User: The target is a SUKH-4 family immunity protein from Oceaniferula marina.

Target sequence: MITPSNLLDGYIQRLVEDLPDDLRGLATELSEVVYYPEAVDWGLEAPPDVWAFLCDVGLPKSCPTMIDLDTDAQDLGNYIRIGSTNYGDSVCIEKSRGAVVYLEYEGYHSRHQINTSPLTFLGSICAYDKSALQATREAIRGIDPDAVSEGRWWHAATL

Starting minibinder sequence: QHVDLTDPEALLARHREDARIFRQQIEDYYADPGVYSNSEIVKIVNKHQVAEAIAKSLEELLAQ

The predicted pose of the binder on its target:
Amino acid sequence: MITPSNLLDGYIQRLVEDLPDDLRGLATELSEVVYYPEAVDWGLEAPPDVWAFLCDVGLPKSCPTMIDLDTDAQDLGNYIRIGSTNYGDSVCIEKSRGAVVYLEYEGYHSRHQINTSPLTFLGSICAYDKSALQATREAIRGIDPDAVSEGRWWHAATL
Amino acid sequence: QHVDLTDPEALLARHREDARIFRQQIEDYYADPGVYSNSEIVKIVNKHQVAEAIAKSLEELLAQ
């Protein structure tokens, strides 16, 4: 079984390999990982290994498909904001389920699920191959079937 | 600005526009590297590649 740490290393290596030759000297900028040691205090209704994962493995700061993770998390009550979409939506971990969601920037901040958990979110990031989008969708379906239903973030990213 | 994730024509339009913006940002960087930090430019390049890939896939899908 591939561990979360091995998945993350492989993903970072692929991002580096995709850089234009003249930018490969900047590759360390893609290796940044955000760790969440404070997750034990967030009140997540999730299994303890989700907390250990967030503390010990972390998430890549640069994600495919227009998501960026912040260095600091922000407690919004029912959600922990960990980043944003390129369109201004807040990317969050939902305390009651441990799901990764986005809250729409405009309107009433409607909740939209990205992944069932931060672990399947990491798995989806690491499976993303921009050169083989249909294969990516099937790989993500094997990791988190709900993440690729029509209307979901990963379905739209693999069309 | 909400994106209807169930509308492939709206998604194509969005990813084409994103790709255009990212391409312009990359061109700006090569004209004057100080306009973006190292972290910013590598993220912009990655986002450009993804937007181009999704747009290409949607063009093929909609052409069927």
């Amino acid at each position: 079984m591939i561990t979360p740490s091995n998945l993350l290393d492989g993903y970072i290596q692929r991002l580096v390999e995709d850089l234009p030759d003249d930018l490969r000297g900047l590759a360390t900028e893609l290796s940044e990982v955000v760790y969440y040691p404070e997750a034990v205090d967030w009140g997540l209704e999730a299994p303890p290994d989700v907390w250990a994962f967030l503390c010990d493995v972390g998430l890549p700061k640069s994600c495919p498909t227009m998501i960026d993770l912040d260095t600091d998390a922000q407690d919004l009550g029912n959600y922990i904001r960990i980043g944003s979409t390129n369109y201004g939506d807040s990317v969050c971990i939902e305390k009651s389920r441990g799901a990764v969601v986005y809250l729409e920037y405009e309107g009433y901040h409607s909740r939209h699920q990205i992944n069932t958990s931060p672990l399947t979110f990491l798995g989806s990031i690491c499976a993303y191959d921009k050169s083989a989008l249909q294969a990516t969708r099937e790989a993500i379906r094997g990791i988190d079937p709900d993440a690729v239903s029509e209307g979901r973030w990963w379905h739209a990213a693999t069309l | 600005q909400h994106v209807d994730l169930t509308d492939p024509e709206a998604l194509l339009a969005r990813h084409r526009e994103d790709a255009r913006i990212f391409r312009q940002q990359i061109e700006d960087y090569y004209a004057d590297p100080g306009v973006y930090s190292n972290s910013e430019i590598v993220k912009i390049v990655n986002k450009h590649q993804v937007a181009e890939a999704i747009a290409k896939s949607l063009e093929e899908l909609l052409a069927q």

Nothing here is measured in a lab: structures and outcomes alike are computer predictions.

In the binder's second helix, Q49 hydrogen-bonds to the backbone of target D18 and rests against target K130. Do the predictions say Q49Y should be avoided?

Model: Yes, predicted binding drops sharply, so the starting design remains the baseline. Tyrosine keeps the K130 contact but loses the hydrogen bond. Binder N38 gains a hydrogen bond to target E29, while binder L11, V42 and V45 lose contact with target A156, L19 and P20, respectively. The rigid ring probably cannot replace glutamine's flexible amide and unsettles the surrounding fit.

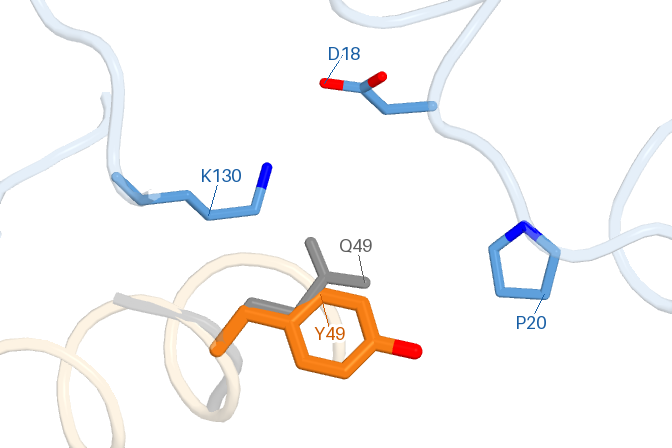
Q49Y near target D18, P20 and K130, with the old side chain in gray, the new one in orange and target residues in blue. Dashes in these pictures mark polar contacts in a single prediction; the discussion ignores those that don't recur across predictions.

User: Binder L11, in the first helix, sits against target A156. If L11F were adopted, would it be worth keeping for predicted binding?

Model: No, predicted binding declines steeply. The design has no reliable bound arrangement, so its contacts cannot be read. Phenylalanine is still hydrophobic, which suggests that this site depends on leucine's size and shape.

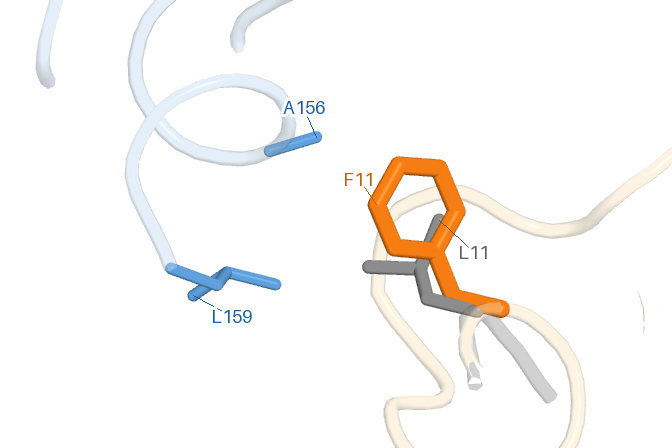
L11F beside target A156 and L159.

User: H2, in the binder's N-terminal loop, touches and hydrogen-bonds to target E104. Classify H2K as affinity-enhancing, affinity-reducing or neutral in the predictions.

Model: Neutral in predicted affinity, so the baseline stands. Lysine stays against E104 and replaces the hydrogen bond with a salt bridge. One polar partner for this carboxylate seems about as useful as the other.

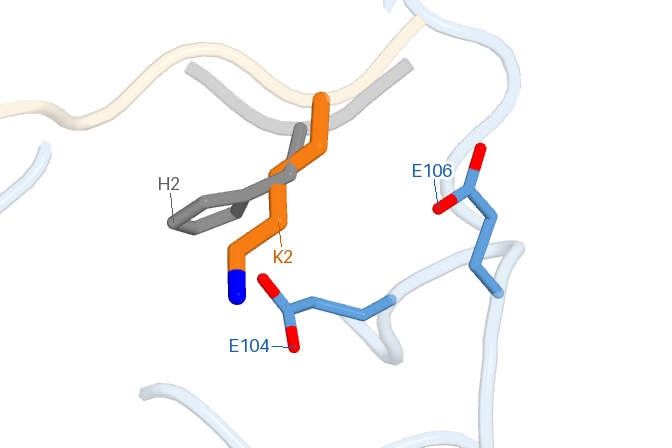
H2K with target E104 and E106.

User: Binder Q1 grazes target Y87, Y105 and E106, and binder D18, in the first helix, grazes Y87. Binder K47, in the second, lies against target M66 and forms a salt bridge with target D68. Would you expect Q1K+D18V+K47L to loosen the binder's hold?

Model: Yes, the modelled hold loosens, and the set is dropped. K1 only brushes Y87 and E106, V18 brushes M66, and L47 keeps the M66 contact without the salt bridge. New contacts from binder H2 to target Y102 and binder V50 to target K130 do not compensate. Losing the charge pair is a plausible cause, but no substitution is isolated here.

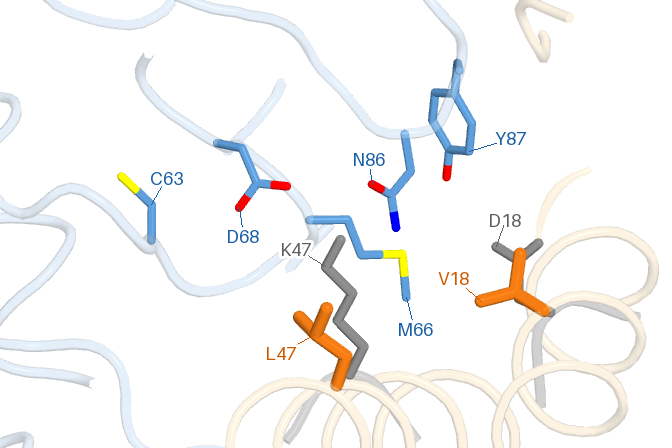
K47L and D18V with target C63, M66, D68, N86 and Y87.

User: Does Q1R alone, at that lightly touching terminal position, improve predicted binding?

Model: No, it is predicted to be roughly neutral and is not kept. Arginine skims the same Y87, Y105 and E106, and binder S39 settles against target E29. A chain end is probably too mobile for the added charge to pair steadily with E106.

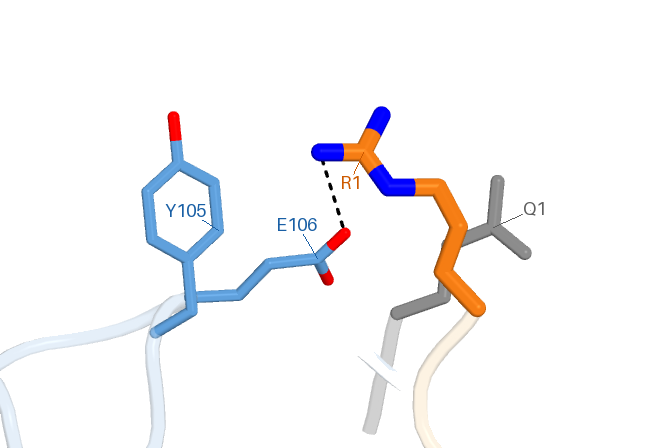
Q1R near target Y105 and E106.

User: Binder A53, in the second helix, lies against target K130. Should A53D be avoided, going by the predictions?

Model: Yes, computed binding falls drastically, and no dependable complex emerges. Aspartate might look like a natural partner for lysine, but much of a lysine side chain is hydrocarbon. Alanine may fit a tight spot where a larger, charged group is costly to bury. Aspartate also favors helices less.

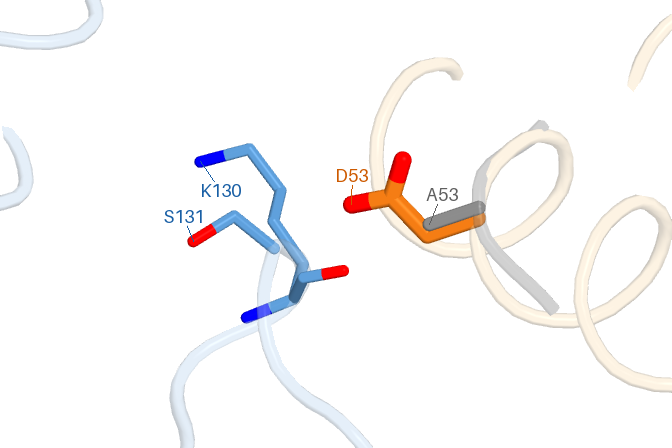
A53D laid onto the earlier design's pose, with target K130 and S131.

User: Back at binder L11, against target A156, would L11D be worth keeping for predicted binding?

Model: No, predicted binding declines severely, again without a trustworthy pose. Since an aromatic ring and a small acid both fail, the position seems to need both the nonpolar character and the shape of leucine, whether for the interface or for the binder's own fold.

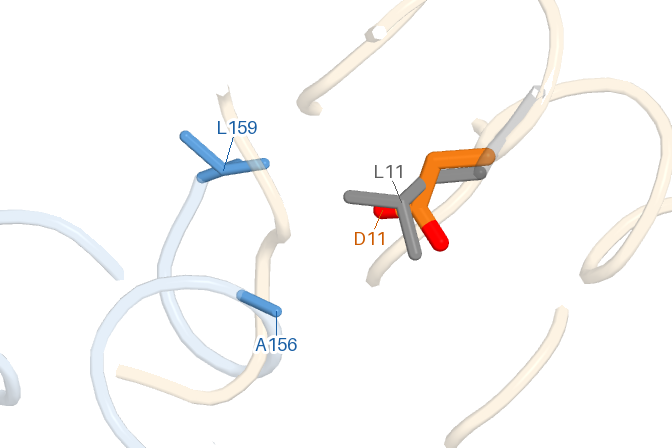
L11D superimposed on the earlier design's pose, near target A156 and L159.

User: Binder S39, early in the second helix, makes only glancing contact with target E29. How would you classify the predicted effect of S39L on affinity?

Model: Affinity-enhancing in the prediction, and this design becomes the baseline. Leucine rests against E29, while binder V45 gains contact with target L19 and binder V50 with target K130. The benefit may come from how the whole helix seats rather than from the leucine's own contact.

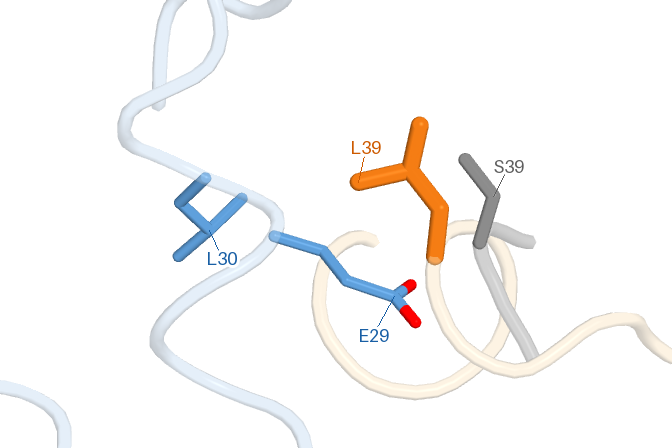
S39L beside target E29 and L30.

User: In this baseline, binder Y29 contacts target L23. Binder K43 touches target S62 and pairs with the charge of target D68, and binder V50 nestles against target M66, Y128 and K130. Would you expect Y29H+K43Y+V50I to loosen the hold?

Model: Yes, the predicted hold loosens greatly, and the set is discarded. No credible pose remains to inspect. The substitutions shrink an aromatic side chain, remove a salt bridge partner and add bulk at an enclosed position, so any of them could be responsible.

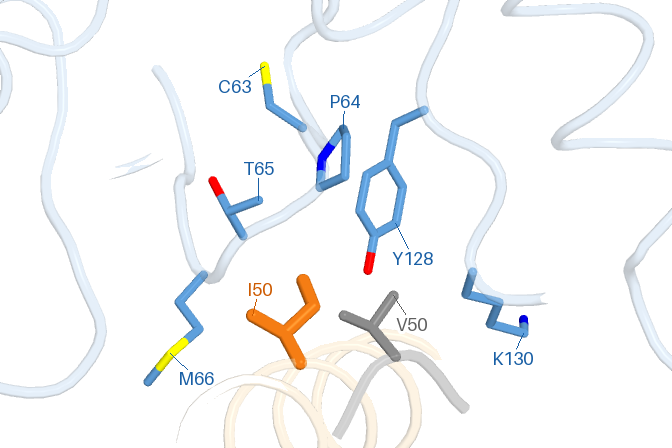
V50I among target C63, P64, T65, M66, Y128 and K130.

User: Does V50A alone, at that same site against M66, Y128 and K130, improve predicted binding?

Model: No, it makes predicted binding much worse. Alanine hardly reaches K130 and loses M66 and Y128, and a new hydrogen bond from binder H15 to target Y87 does not rescue it. Removing valine's methyl groups likely leaves a gap in the middle of the interface.

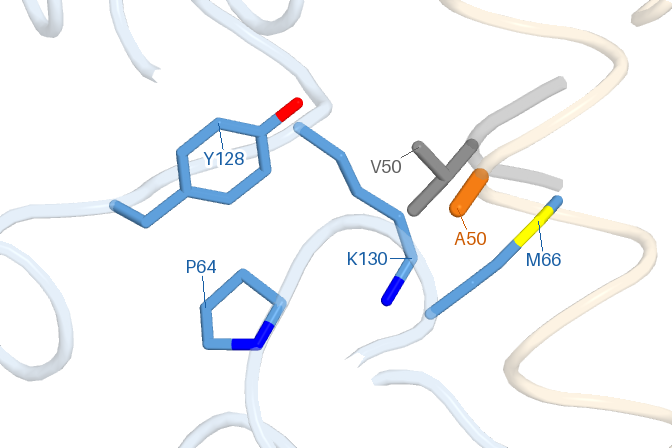
V50A with target P64, M66, Y128 and K130.

User: Binder Q1 now skims target Y87 and E106. In the second helix, binder N46 only grazes target Y11, L15, P64 and K130, and binder I54 contacts target A157. Do the predictions argue for avoiding Q1N+N46L+I54S?

Model: No, the set boosts predicted binding, and all three substitutions enter the baseline. L46 packs into target L15, L19 and L30. N1 remains peripheral, and S54 only brushes target Y128, L133 and A157. Binder R14 gains a hydrogen bond to the backbone of target N86, while binder L5 leaves target G151.

Replacing a polar amide with a hydrophobic side chain among these leucines is the most plausible source of the gain, although no design tests N46L alone.

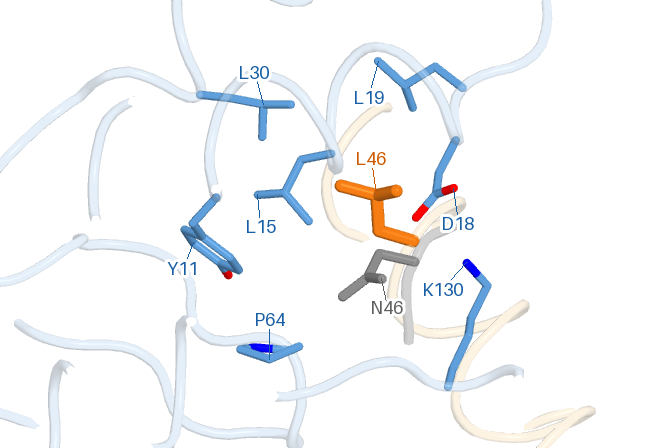
N46L among target Y11, L15, D18, L19, L30, P64 and K130.

User: Binder N1 brushes target Y87 and E106. In the first helix, R14 lies against Y87 and hydrogen-bonds to the N86 backbone, while H15 grazes Y87. If N1H+R14K+H15S were adopted, would it be worth keeping for predicted binding?

Model: Not especially; predicted binding barely changes, so the baseline stays. H1 contacts Y87 and makes a backbone hydrogen bond to E106. K14 keeps Y87 but loses the bond to N86, S15 has no lasting target contact, and binder L39 loses a backbone hydrogen bond to target E29. These gains and losses may cancel, or simply matter little.

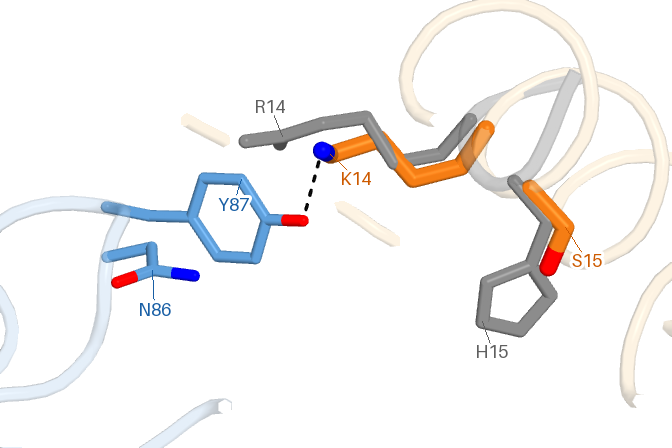
R14K and H15S near target N86 and Y87.

User: In the baseline, binder L39 rests against target E29 and makes that backbone hydrogen bond. Classify the reversion L39S by its predicted effect on affinity.

Model: Affinity-enhancing, as predicted in this background, and it becomes the baseline. Serine scarcely touches E29, but distant contacts shift. Binder L5 regains target G151, binder T6 meets target E150, and binder D18 hydrogen-bonds to target Y87. Meanwhile binder V3 leaves Y87, and L5 leaves target Y102 and W153.

Leucine is favored earlier and serine now, and the local contacts do not explain the reversal. Perhaps the helix no longer benefits from L39 once the substitutions at 1, 46 and 54 are present.

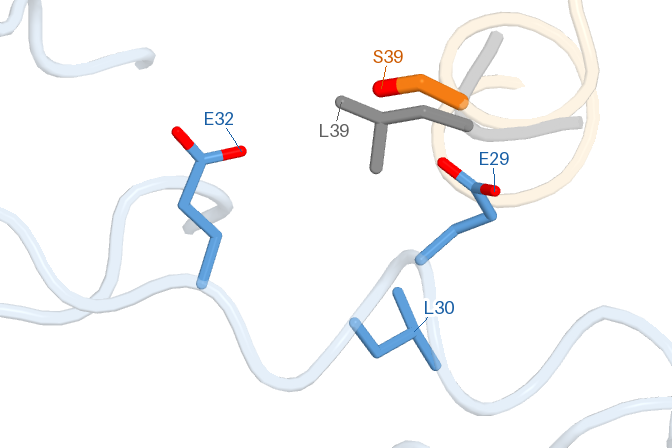
L39S beside target E29, L30 and E32.

User: Binder A51, in the second helix, just brushes target M66. Would you expect A51S to loosen the hold?

Model: No, the modelled hold is essentially unchanged, and alanine is retained. Serine brushes M66 just as lightly, so there seems to be room for a hydroxyl but little for it to do.

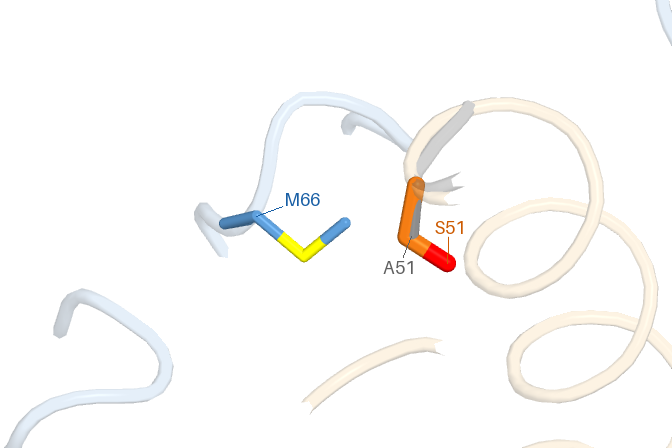
A51S near target M66.

User: Along the second helix, binder N38 contacts target L26 and E29, and binder S57 hydrogen-bonds to the backbone of target L159. Binder K47 touches target P64, M66 and N86, with a hydrogen bond to N86 and a salt bridge to D68. Does N38Q+K47R+S57Y improve predicted binding?

Model: No, it is roughly neutral in the prediction and is not carried forward. Q38 keeps the same partners. R47 retains P64, M66 and the D68 salt bridge, trading N86 for hydrogen bonds to the backbone of target C63 and I67. Y57 exchanges its hydrogen bond for packing against target L133 and L159. Binder S39 gains contact with E29, while binder K43 leaves target S62 and binder L58 leaves L159. The result fits the idea that either positive side chain can serve at 47.

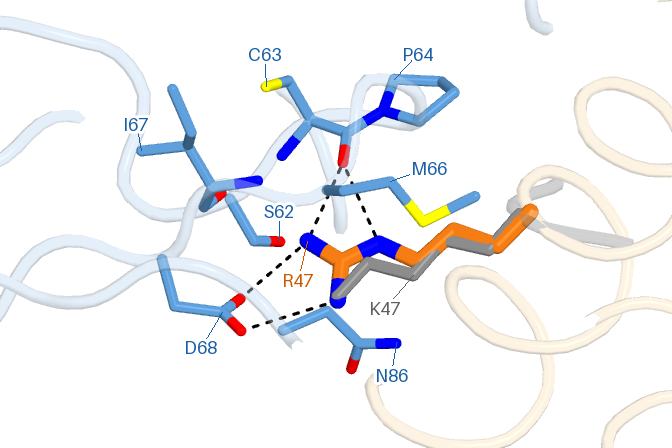
K47R with target S62, C63, P64, M66, I67, D68 and N86.

User: Binder H2 now lies against target E106. Should H2Y be avoided, according to the predictions?

Model: Yes, predicted binding drops, and the baseline is kept. Tyrosine lies against target E104 and Y105 instead. Binder L5 moves from target G151 to H112 and W153, binder T6 loses target E150, and binder L46 loses target D18. The larger ring may displace the loop, whereas lysine, tolerated in the starting background, is flexible and complements this acidic patch.

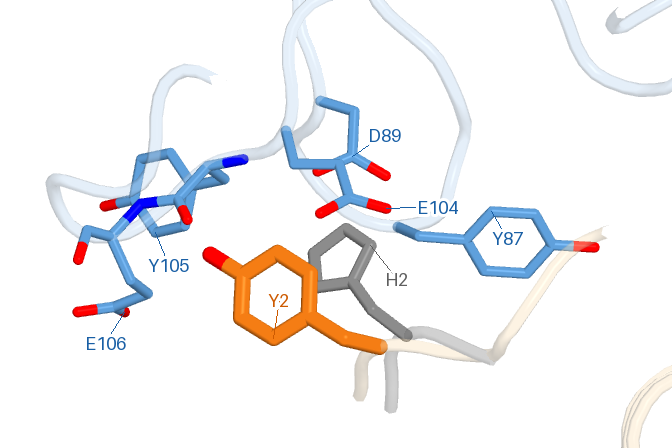
H2Y with target Y87, D89, E104, Y105 and E106.

User: Which design is best overall, and what does this target want from a binder?

Model: The best is the baseline reached with L39S, which differs from the start by Q1N+N46L+I54S. It has a confidently modelled interface and far better predicted binding than the starting design.

Final sequence: NHVDLTDPEALLARHREDARIFRQQIEDYYADPGVYSNSEIVKIVLKHQVAEASAKSLEELLAQ

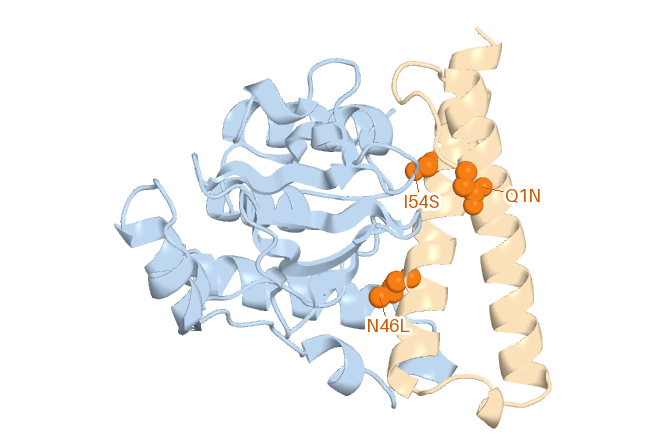
The whole final complex, with the target in pale blue, the binder in pale orange and side chains that differ from the start as orange spheres.

The predictions favor a second helix that lays hydrophobic side chains along the target. Binder V42, V45 and L46 cover the patch around target L15, L19, P20, L23, L26 and L30, though the evidence for L46 comes from a combined change. Binder V50 fills the space by target P64, T65, M66 and Y128, and A53 stays small against target K130. The first helix contributes L11 against target A156, where leucine is favored over both alternatives tried.

The favored polar contacts are binder Q49 to the backbone of target D18 and, less certainly, a positive side chain at binder 47 facing target D68. Binder positions 1 and 51 appear tolerant, while the preference at 39 depends on the surrounding sequence. The predictions disfavor aromatic replacements at 2, 11 and 49, aspartate at 11 or 53, and trimming V50 to alanine.